Interviewer: What is the target, and what binder do we start from?

Designer: The target is CsgE, a curli production assembly/transport component, from Hymenobacter. The binder is an antibody Fv, made of heavy and light variable domains.

Interviewer: The target sequence is: MPPAKLEEALRLMLRADSASQHAGAESAGLVLDQALSKPGHDFYDLFYNSFEAPPGSNDFTVLVGERPGRGNSSLVVLTVNDQELIETPLPTRLDQMEELVAQAVEIAQGFLVEAQNVSRQLESGRRTPLEVY

The starting Fv is: VH: EVQLQESGPSLVKPSQTLSLTCSVTGDSITSNGWSWIRKFPGNKLEYMGYINSVGIAFYHPSLKSRISITRDTSKNQYYLQLNSVTTEDTATYYCASLYLDVWGAGTTVTVSS VL: DIVLTQSPATLSVTPGDSVSLSCRASQSIESWLHWYQQKSHESPRLLIKYASTLVSGIPSRFSGSGSGTDFTLSINSVETEDFGMYFCQQSYSMPLTFGGGTKLEIK

Predicted starting complex, target first:
């Protein structure tokens, strides 16, 4: 098998393994590939391999989607819990893709930390009597 | 075991809105993404767009001004709406899973006066 | 857009013949090419993904080959159930595009 076809076959196997690993994690987060073309799947593969959910994160969904751009280009759309956090052109060069993925990981992690902070505030407010004034 | 079935009118007048329903059985529409494709007379296929597992829709650029893909999770259905149709929109319309591995049988829509 | 050109448009054969259907891309799509079958009054059916990977449940008489711009779907010993339309589709880049199809019909 040519090296390029071997790489493609390995990516296919990793996607199947990732989907199997995340299929039953309802109380844990999901990271899903719903891109349509090669660049979107490449982003997902790199994102998945780099992304580590913040401690205490659960019940989240990270979705990688792909919107058409100009010509044969496309835009990656990164969604966390129904919120579109990123919509940006997908680069074709690996170094640019890796830089974009690193930024996307930081953005997704920051969003999940902030969601935890908001959740803690709501729990505290529910237990605190606010009627006193 | 996933099955898809298109439904809607077979005849639509020019300038009106084409509305189609895809009913999904054997899986929840929230566990996947779902696509619309059409086949024109002469066997030309066009990918129209998709709706992802959280309800965000993505459209072919040539259709973006006229197309809407939505869903109703309680009915396990998703929908195609195409505004301001012309005779050039006459086609067989298919619903399909995100990666086009499961398709409906298609529904033929004629746009004519 | 990436144009996929299928040939021949129609192929008439006798059951038992072996056939090859061609799909050519207007630019390299590496191996991001998929093959579908659609018989009369049936849903399209995915046969081959990524140029050469046979989909689970598809008979082994179907095979795919090629990379870059030139792809082939082969059917070894055509059976009566194989007659219908065949089309290719690429997912190398957006928008996703399809070939014009090859009709496989009984001679």

Where on the target does it sit?

Designer: The site covers the target's Gln34 to Ser37 loop, the helical Lys38 and His41, and a strand running from Leu63 to Pro68, with its neighbours. Numbering is sequential along each chain and follows no antibody scheme. All structures and effects on binding here are computed predictions, not laboratory measurements. Each mutant is compared with the reference, the best design so far.

Interviewer: What does heavy Phe58Ser, in CDR-H2, do?

Designer: It ranks higher and becomes the reference. The phenylalanine lies against target Gly65, Glu66, Arg67 and Val77. Serine keeps the Arg67 contact and hydrogen bonds to the Glu66 backbone. This stretch of strand seems to suit a small polar partner better than a covering ring.

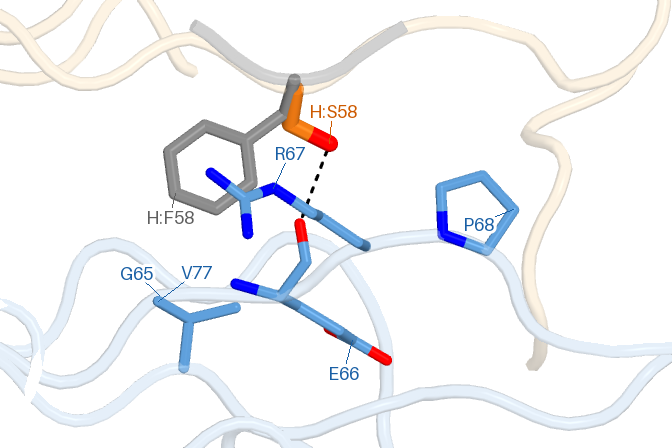
Heavy Phe58Ser, with the old side chain gray, the new one orange, and target Gly65, Glu66, Arg67, Pro68 and Val77 blue. Dashes in these pictures mark polar contacts in a single prediction; a bond that most other predictions lack is treated as absent in the text.

Interviewer: And heavy Leu98Ser, in CDR-H3?

Designer: That mutant is expected to be a much weaker binder. Leucine rests on target Gln34 and Leu36, whereas serine only grazes Leu36. Heavy Tyr99 also loses its hold on target Ala35 and Leu36, and light Tyr92 its backbone bond to target Lys38. The leucine's bulk probably supports the surrounding interface.

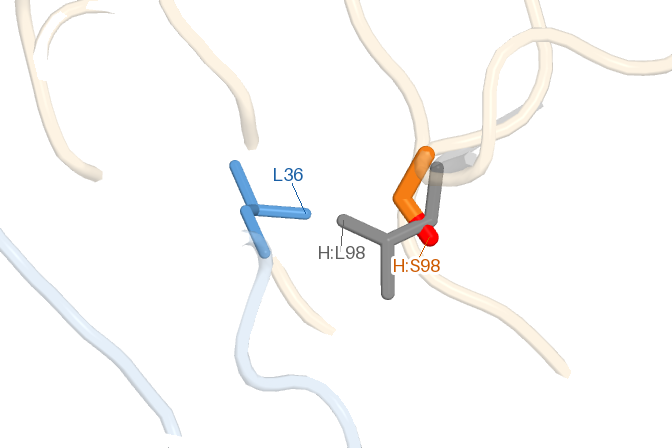
Heavy Leu98Ser beside target Leu36, with the old binder laid onto the new pose.

Interviewer: How does heavy Tyr50Met, in CDR-H2, fare?

Designer: It is predicted to be severely damaging. The tyrosine hydrogen bonds to the backbone of target Gln34 and Glu66 while leaning on Leu36. With methionine, the Fv cannot be placed reliably, so its contacts are unknown. A flexible side chain with neither ring nor hydroxyl presumably cannot do the same work.

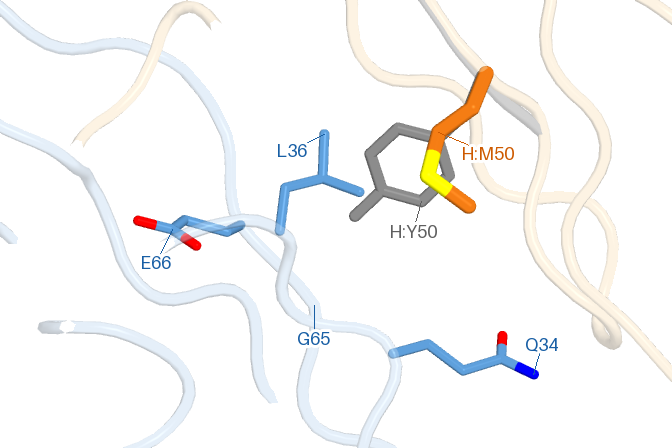
Heavy Tyr50Met laid onto the earlier pose, with target Gln34, Leu36, Gly65 and Glu66.

Interviewer: What about heavy Tyr50Phe?

Designer: It ranks lower, so tyrosine stays. The ring still meets target Leu36, but the hydrogen bonds go with the hydroxyl, and heavy Tyr99 and light Met94 slip off Leu36. Since methionine costs more, ring and hydroxyl each appear to contribute.

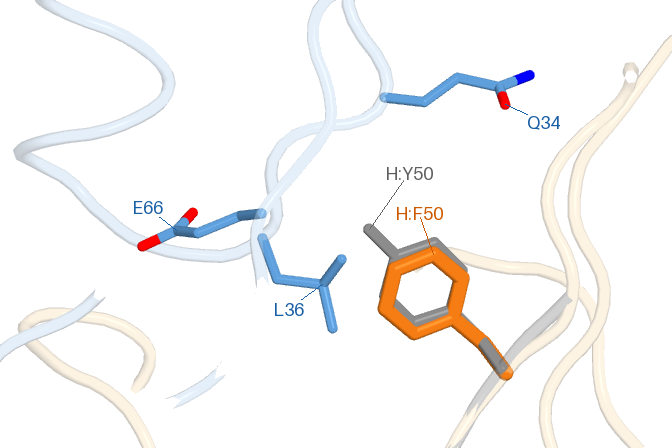
Heavy Tyr50Phe with target Gln34, Leu36 and Glu66, the old binder overlaid on the new pose.

Interviewer: What happens with heavy Gly33Tyr, in CDR-H1?

Designer: The mutation is predicted to destabilize the complex greatly. Glycine just brushes target Gln34, and the tyrosine mutant has no trustworthy placement. There is probably too little room for a ring, although the loop may also need glycine's backbone freedom.

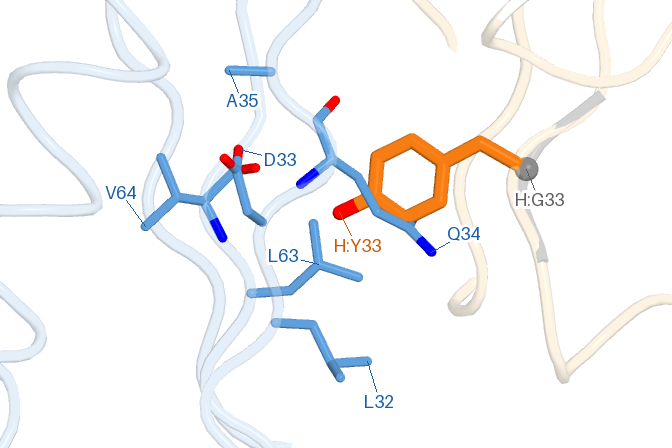
Heavy Gly33Tyr laid onto the earlier pose, near target Leu32 to Ala35, Leu63 and Val64.

Interviewer: And heavy Tyr99Glu, in CDR-H3?

Designer: It ranks far lower. Tyrosine hydrogen bonds to the backbone of target Asp33 and Ala35 and nestles against Leu36 and His41. The glutamate mutant's pose is too uncertain to read. A carboxylate offers no aromatic surface and normally cannot donate a hydrogen bond, which may explain the loss.

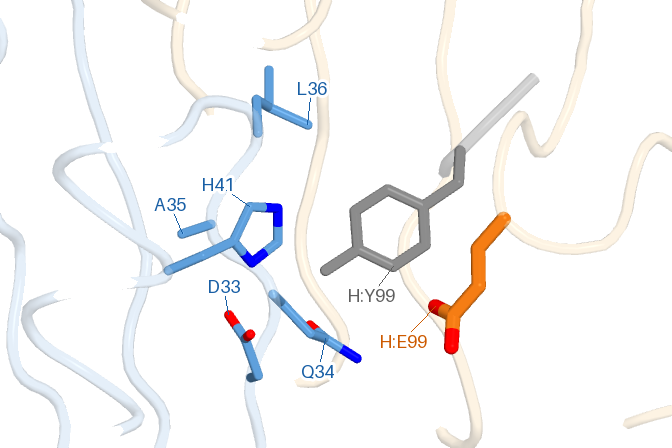
Heavy Tyr99Glu laid onto the earlier pose, with target Asp33 to Leu36 and His41.

Interviewer: Where does heavy Ala57Leu, in CDR-H2, land?

Designer: It is expected to be a weaker binder. Either residue bonds to target Arg67 through its own backbone, so the larger hydrophobic side chain adds no contact. Meanwhile heavy Tyr50 loses its bond to target Gln34, which suggests a disturbance of the loop.

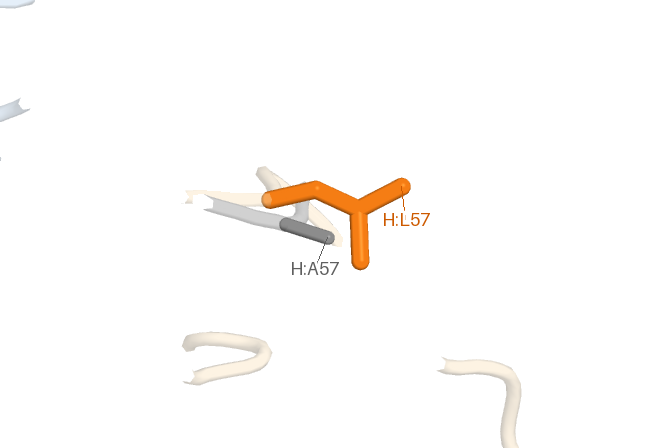
Heavy Ala57Leu, the old binder overlaid on the new pose, with no target residue near enough to draw.

Interviewer: On the light chain, what does Trp32Leu in CDR-L1 do?

Designer: It is predicted to be highly damaging. Tryptophan lies against target Lys38 and His41, while leucine scarcely reaches Lys38. The pose shifts, breaking the hydrogen bonds from light Gln27 to target Asn72 and from light Ser91 to target Lys38. Light Glu30 gains a salt bridge to that lysine, apparently too little to replace the broad ring.

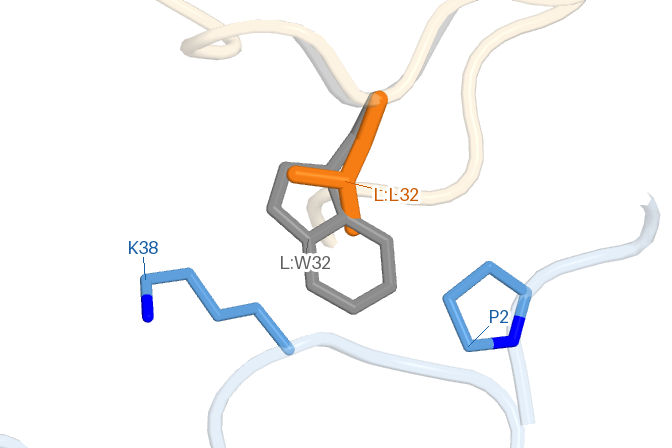
Light Trp32Leu with target Pro2 and Lys38, the old binder overlaid on the new pose.

Interviewer: And light Met94His, in CDR-L3?

Designer: A far weaker binder is expected. Methionine fits among target Leu36, Glu66, Arg67 and Pro68. Histidine keeps Leu36 and hydrogen bonds to Glu66, but gives up the rest. Heavy Tyr50, Ile56 and Ala57 also lose links to target Gln34, Thr79 and Arg67, respectively. A pliable nonpolar chain seems to fit here better than a rigid polar ring.

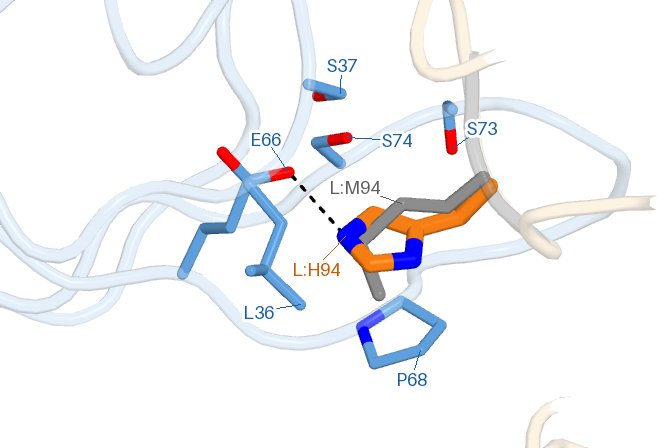
Light Met94His near target Leu36, Glu66, Pro68 and Ser74, the old binder overlaid on the new pose.

Interviewer: What comes of heavy Asn32Leu, in CDR-H1?

Designer: This mutant ranks lower. Both residues only skim target Gln34, so the direct contact does not explain it. The effect may be indirect, as heavy Tyr50 loses its bond to that glutamine and heavy Val54 parts from target Asp82.

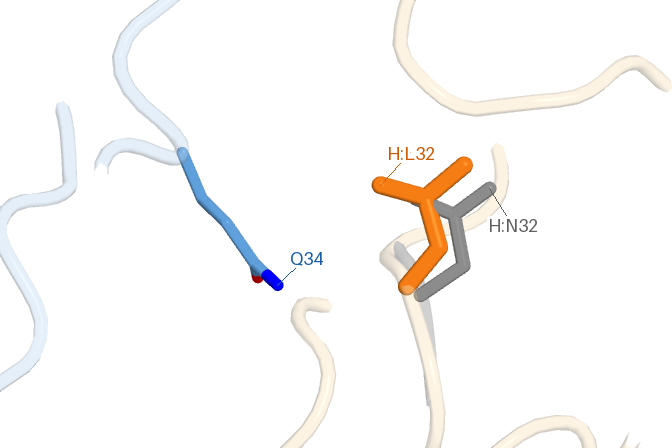
Heavy Asn32Leu beside target Gln34, the old binder overlaid on the new pose.

Interviewer: How about heavy Ala57Glu?

Designer: It is predicted to stabilize the complex, and joins heavy Ser58 in the reference. The backbone bond to target Arg67 remains, and the carboxylate adds a salt bridge to the same arginine, though heavy Ile56 leaves target Thr79. Given the leucine result, the benefit likely comes from complementary charge rather than size.

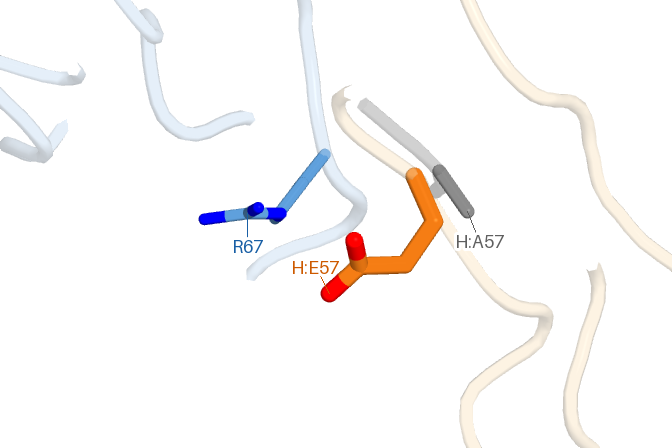
Heavy Ala57Glu beside target Arg67.

Interviewer: What does light Gln27Thr, in CDR-L1, do?

Designer: It is predicted to be tolerated, ranking about level, and is not carried forward. Glutamine hydrogen bonds to target Asn72, while threonine makes no lasting contact. That bond seems worth little, perhaps because water can satisfy these polar groups equally well.

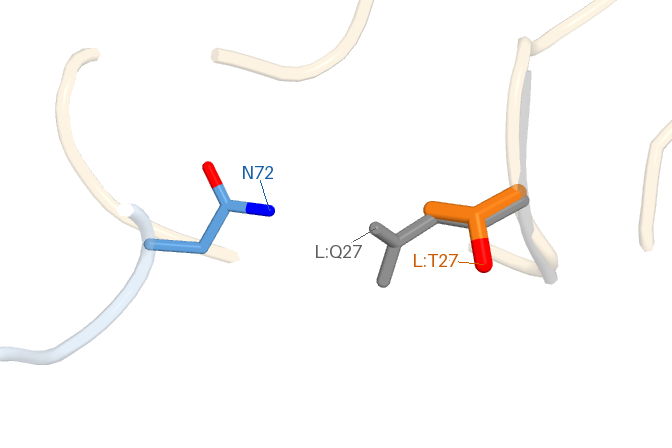
Light Gln27Thr beside target Asn72.

Interviewer: And light Glu30Asp, in the same loop?

Designer: The ranking is essentially unchanged, and the reference keeps glutamate. Glutamate rests against target Lys38, which the shorter aspartate hardly reaches. That packing looks dispensable, but since both residues are acidic, the value of the charge remains open.

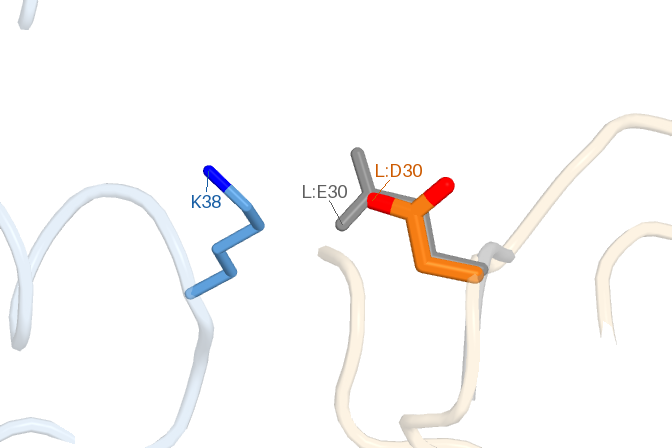
Light Glu30Asp beside target Lys38, the old binder overlaid on the new pose.

Interviewer: How does heavy Ser53Leu, in CDR-H2, compare?

Designer: It is predicted to destabilize the complex. Serine bonds to target Gln34 through its backbone and its hydroxyl. Leucine keeps the backbone bond and touches target Leu32, Gln34 and Leu63, but the hydroxyl bond disappears, as does heavy Tyr50's bond to Gln34. The added packing apparently does not repay the polar losses.

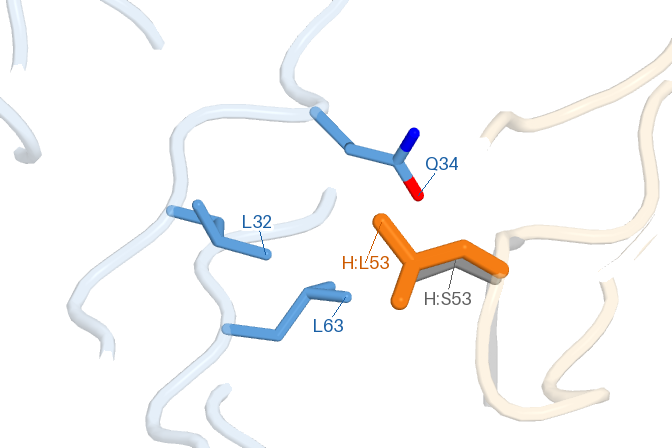
Heavy Ser53Leu with target Leu32, Gln34 and Leu63.

Interviewer: What about heavy Ser58Thr?

Designer: It ranks below the reference. Threonine, like serine, bonds to the backbone of target Glu66 and contacts Arg67, so its own contacts give no explanation. Heavy Tyr99 does come away from target Leu36, hinting that the extra methyl alters how the Fv sits.

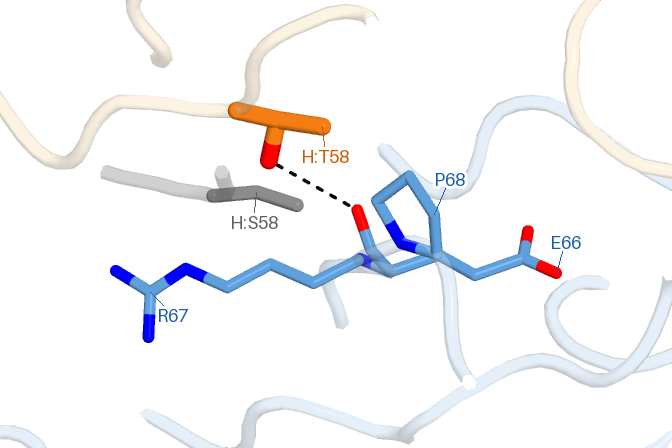
Heavy Ser58Thr with target Glu66, Arg67 and Pro68.

Interviewer: And heavy Asn52Thr, also in CDR-H2?

Designer: That is predicted to be advantageous, and the reference takes it on. Both residues sit against target Leu63, so the contacts leave the gain unexplained. Threonine's methyl may simply be a better neighbour for leucine than a polar amide is.

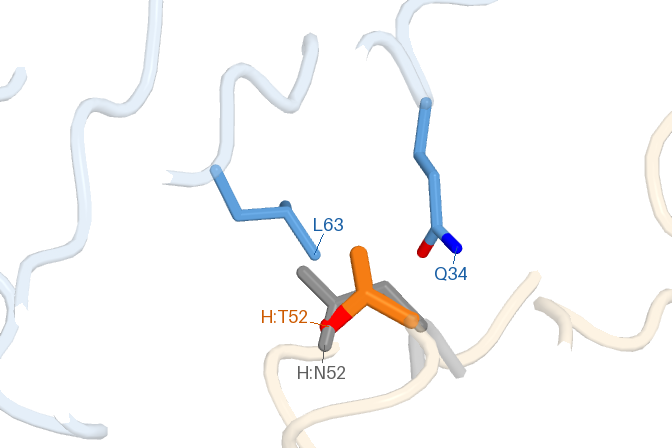
Heavy Asn52Thr with target Gln34 and Leu63, the old binder overlaid on the new pose.

Interviewer: What does heavy Ser58Phe do in this background?

Designer: Restoring the original residue is expected to give a much weaker binder, so serine stays. The ring covers target Gly65, Glu66 and Arg67 but forfeits the hydrogen bond to the Glu66 backbone. Heavy Val54 leaves target Thr79, while light Tyr50 picks up target Pro2. Together with threonine, this suggests the position needs both a hydroxyl and small size.

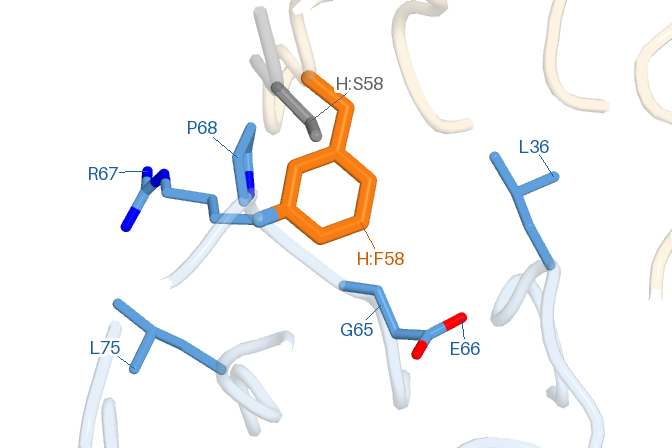
Heavy Ser58Phe with target Leu36, Gly65 to Pro68 and Leu75.

Interviewer: Which design ranks highest overall?

Designer: The one carrying heavy Asn52Thr, Ala57Glu and Phe58Ser, with the light chain unchanged: VH: EVQLQESGPSLVKPSQTLSLTCSVTGDSITSNGWSWIRKFPGNKLEYMGYITSVGIESYHPSLKSRISITRDTSKNQYYLQLNSVTTEDTATYYCASLYLDVWGAGTTVTVSS VL: DIVLTQSPATLSVTPGDSVSLSCRASQSIESWLHWYQQKSHESPRLLIKYASTLVSGIPSRFSGSGSGTDFTLSINSVETEDFGMYFCQQSYSMPLTFGGGTKLEIK

It ranks far above the start, and its interface is predicted with confidence. Heavy Glu57 retains its backbone bond to target Arg67, but the salt bridge does not appear in this final structure, so that explanation deserves caution.

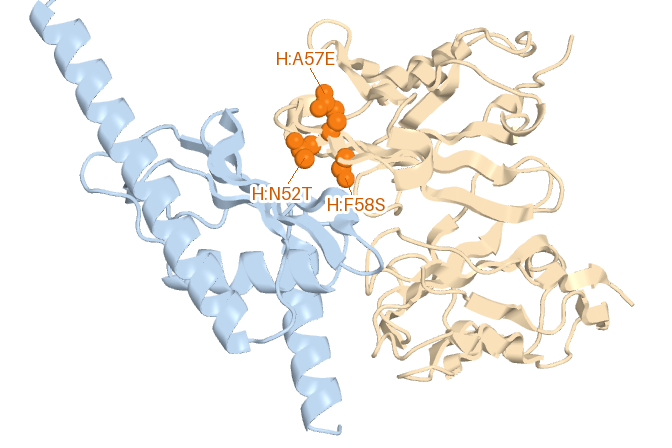
The whole final complex, with the target pale blue, the binder pale orange and the side chains that differ from the start as orange spheres.

Interviewer: So what does this target want from a binder?

Designer: The predictions favor tyrosines at heavy 50 and 99, which bond to the target's backbone while enclosing its Leu36. Around them, they favor nonpolar bulk from heavy Leu98, a flexible light Met94, and the broad ring of light Trp32 against target Lys38 and His41. In CDR-H2, they prefer compact hydroxyl residues, namely heavy Thr52, Ser53 and Ser58, and a glutamate at heavy 57 near target Arg67. Light 27 and 30 accept the shorter polar residues tried.

They disfavor shrinking the central side chains, putting histidine at light 94, adding bulk at heavy 33 or 58, and placing leucine at heavy 32, 53 or 57. Above all, they weigh against trading the hydrogen bonds to target Gln34 and Glu66 for more hydrophobic surface.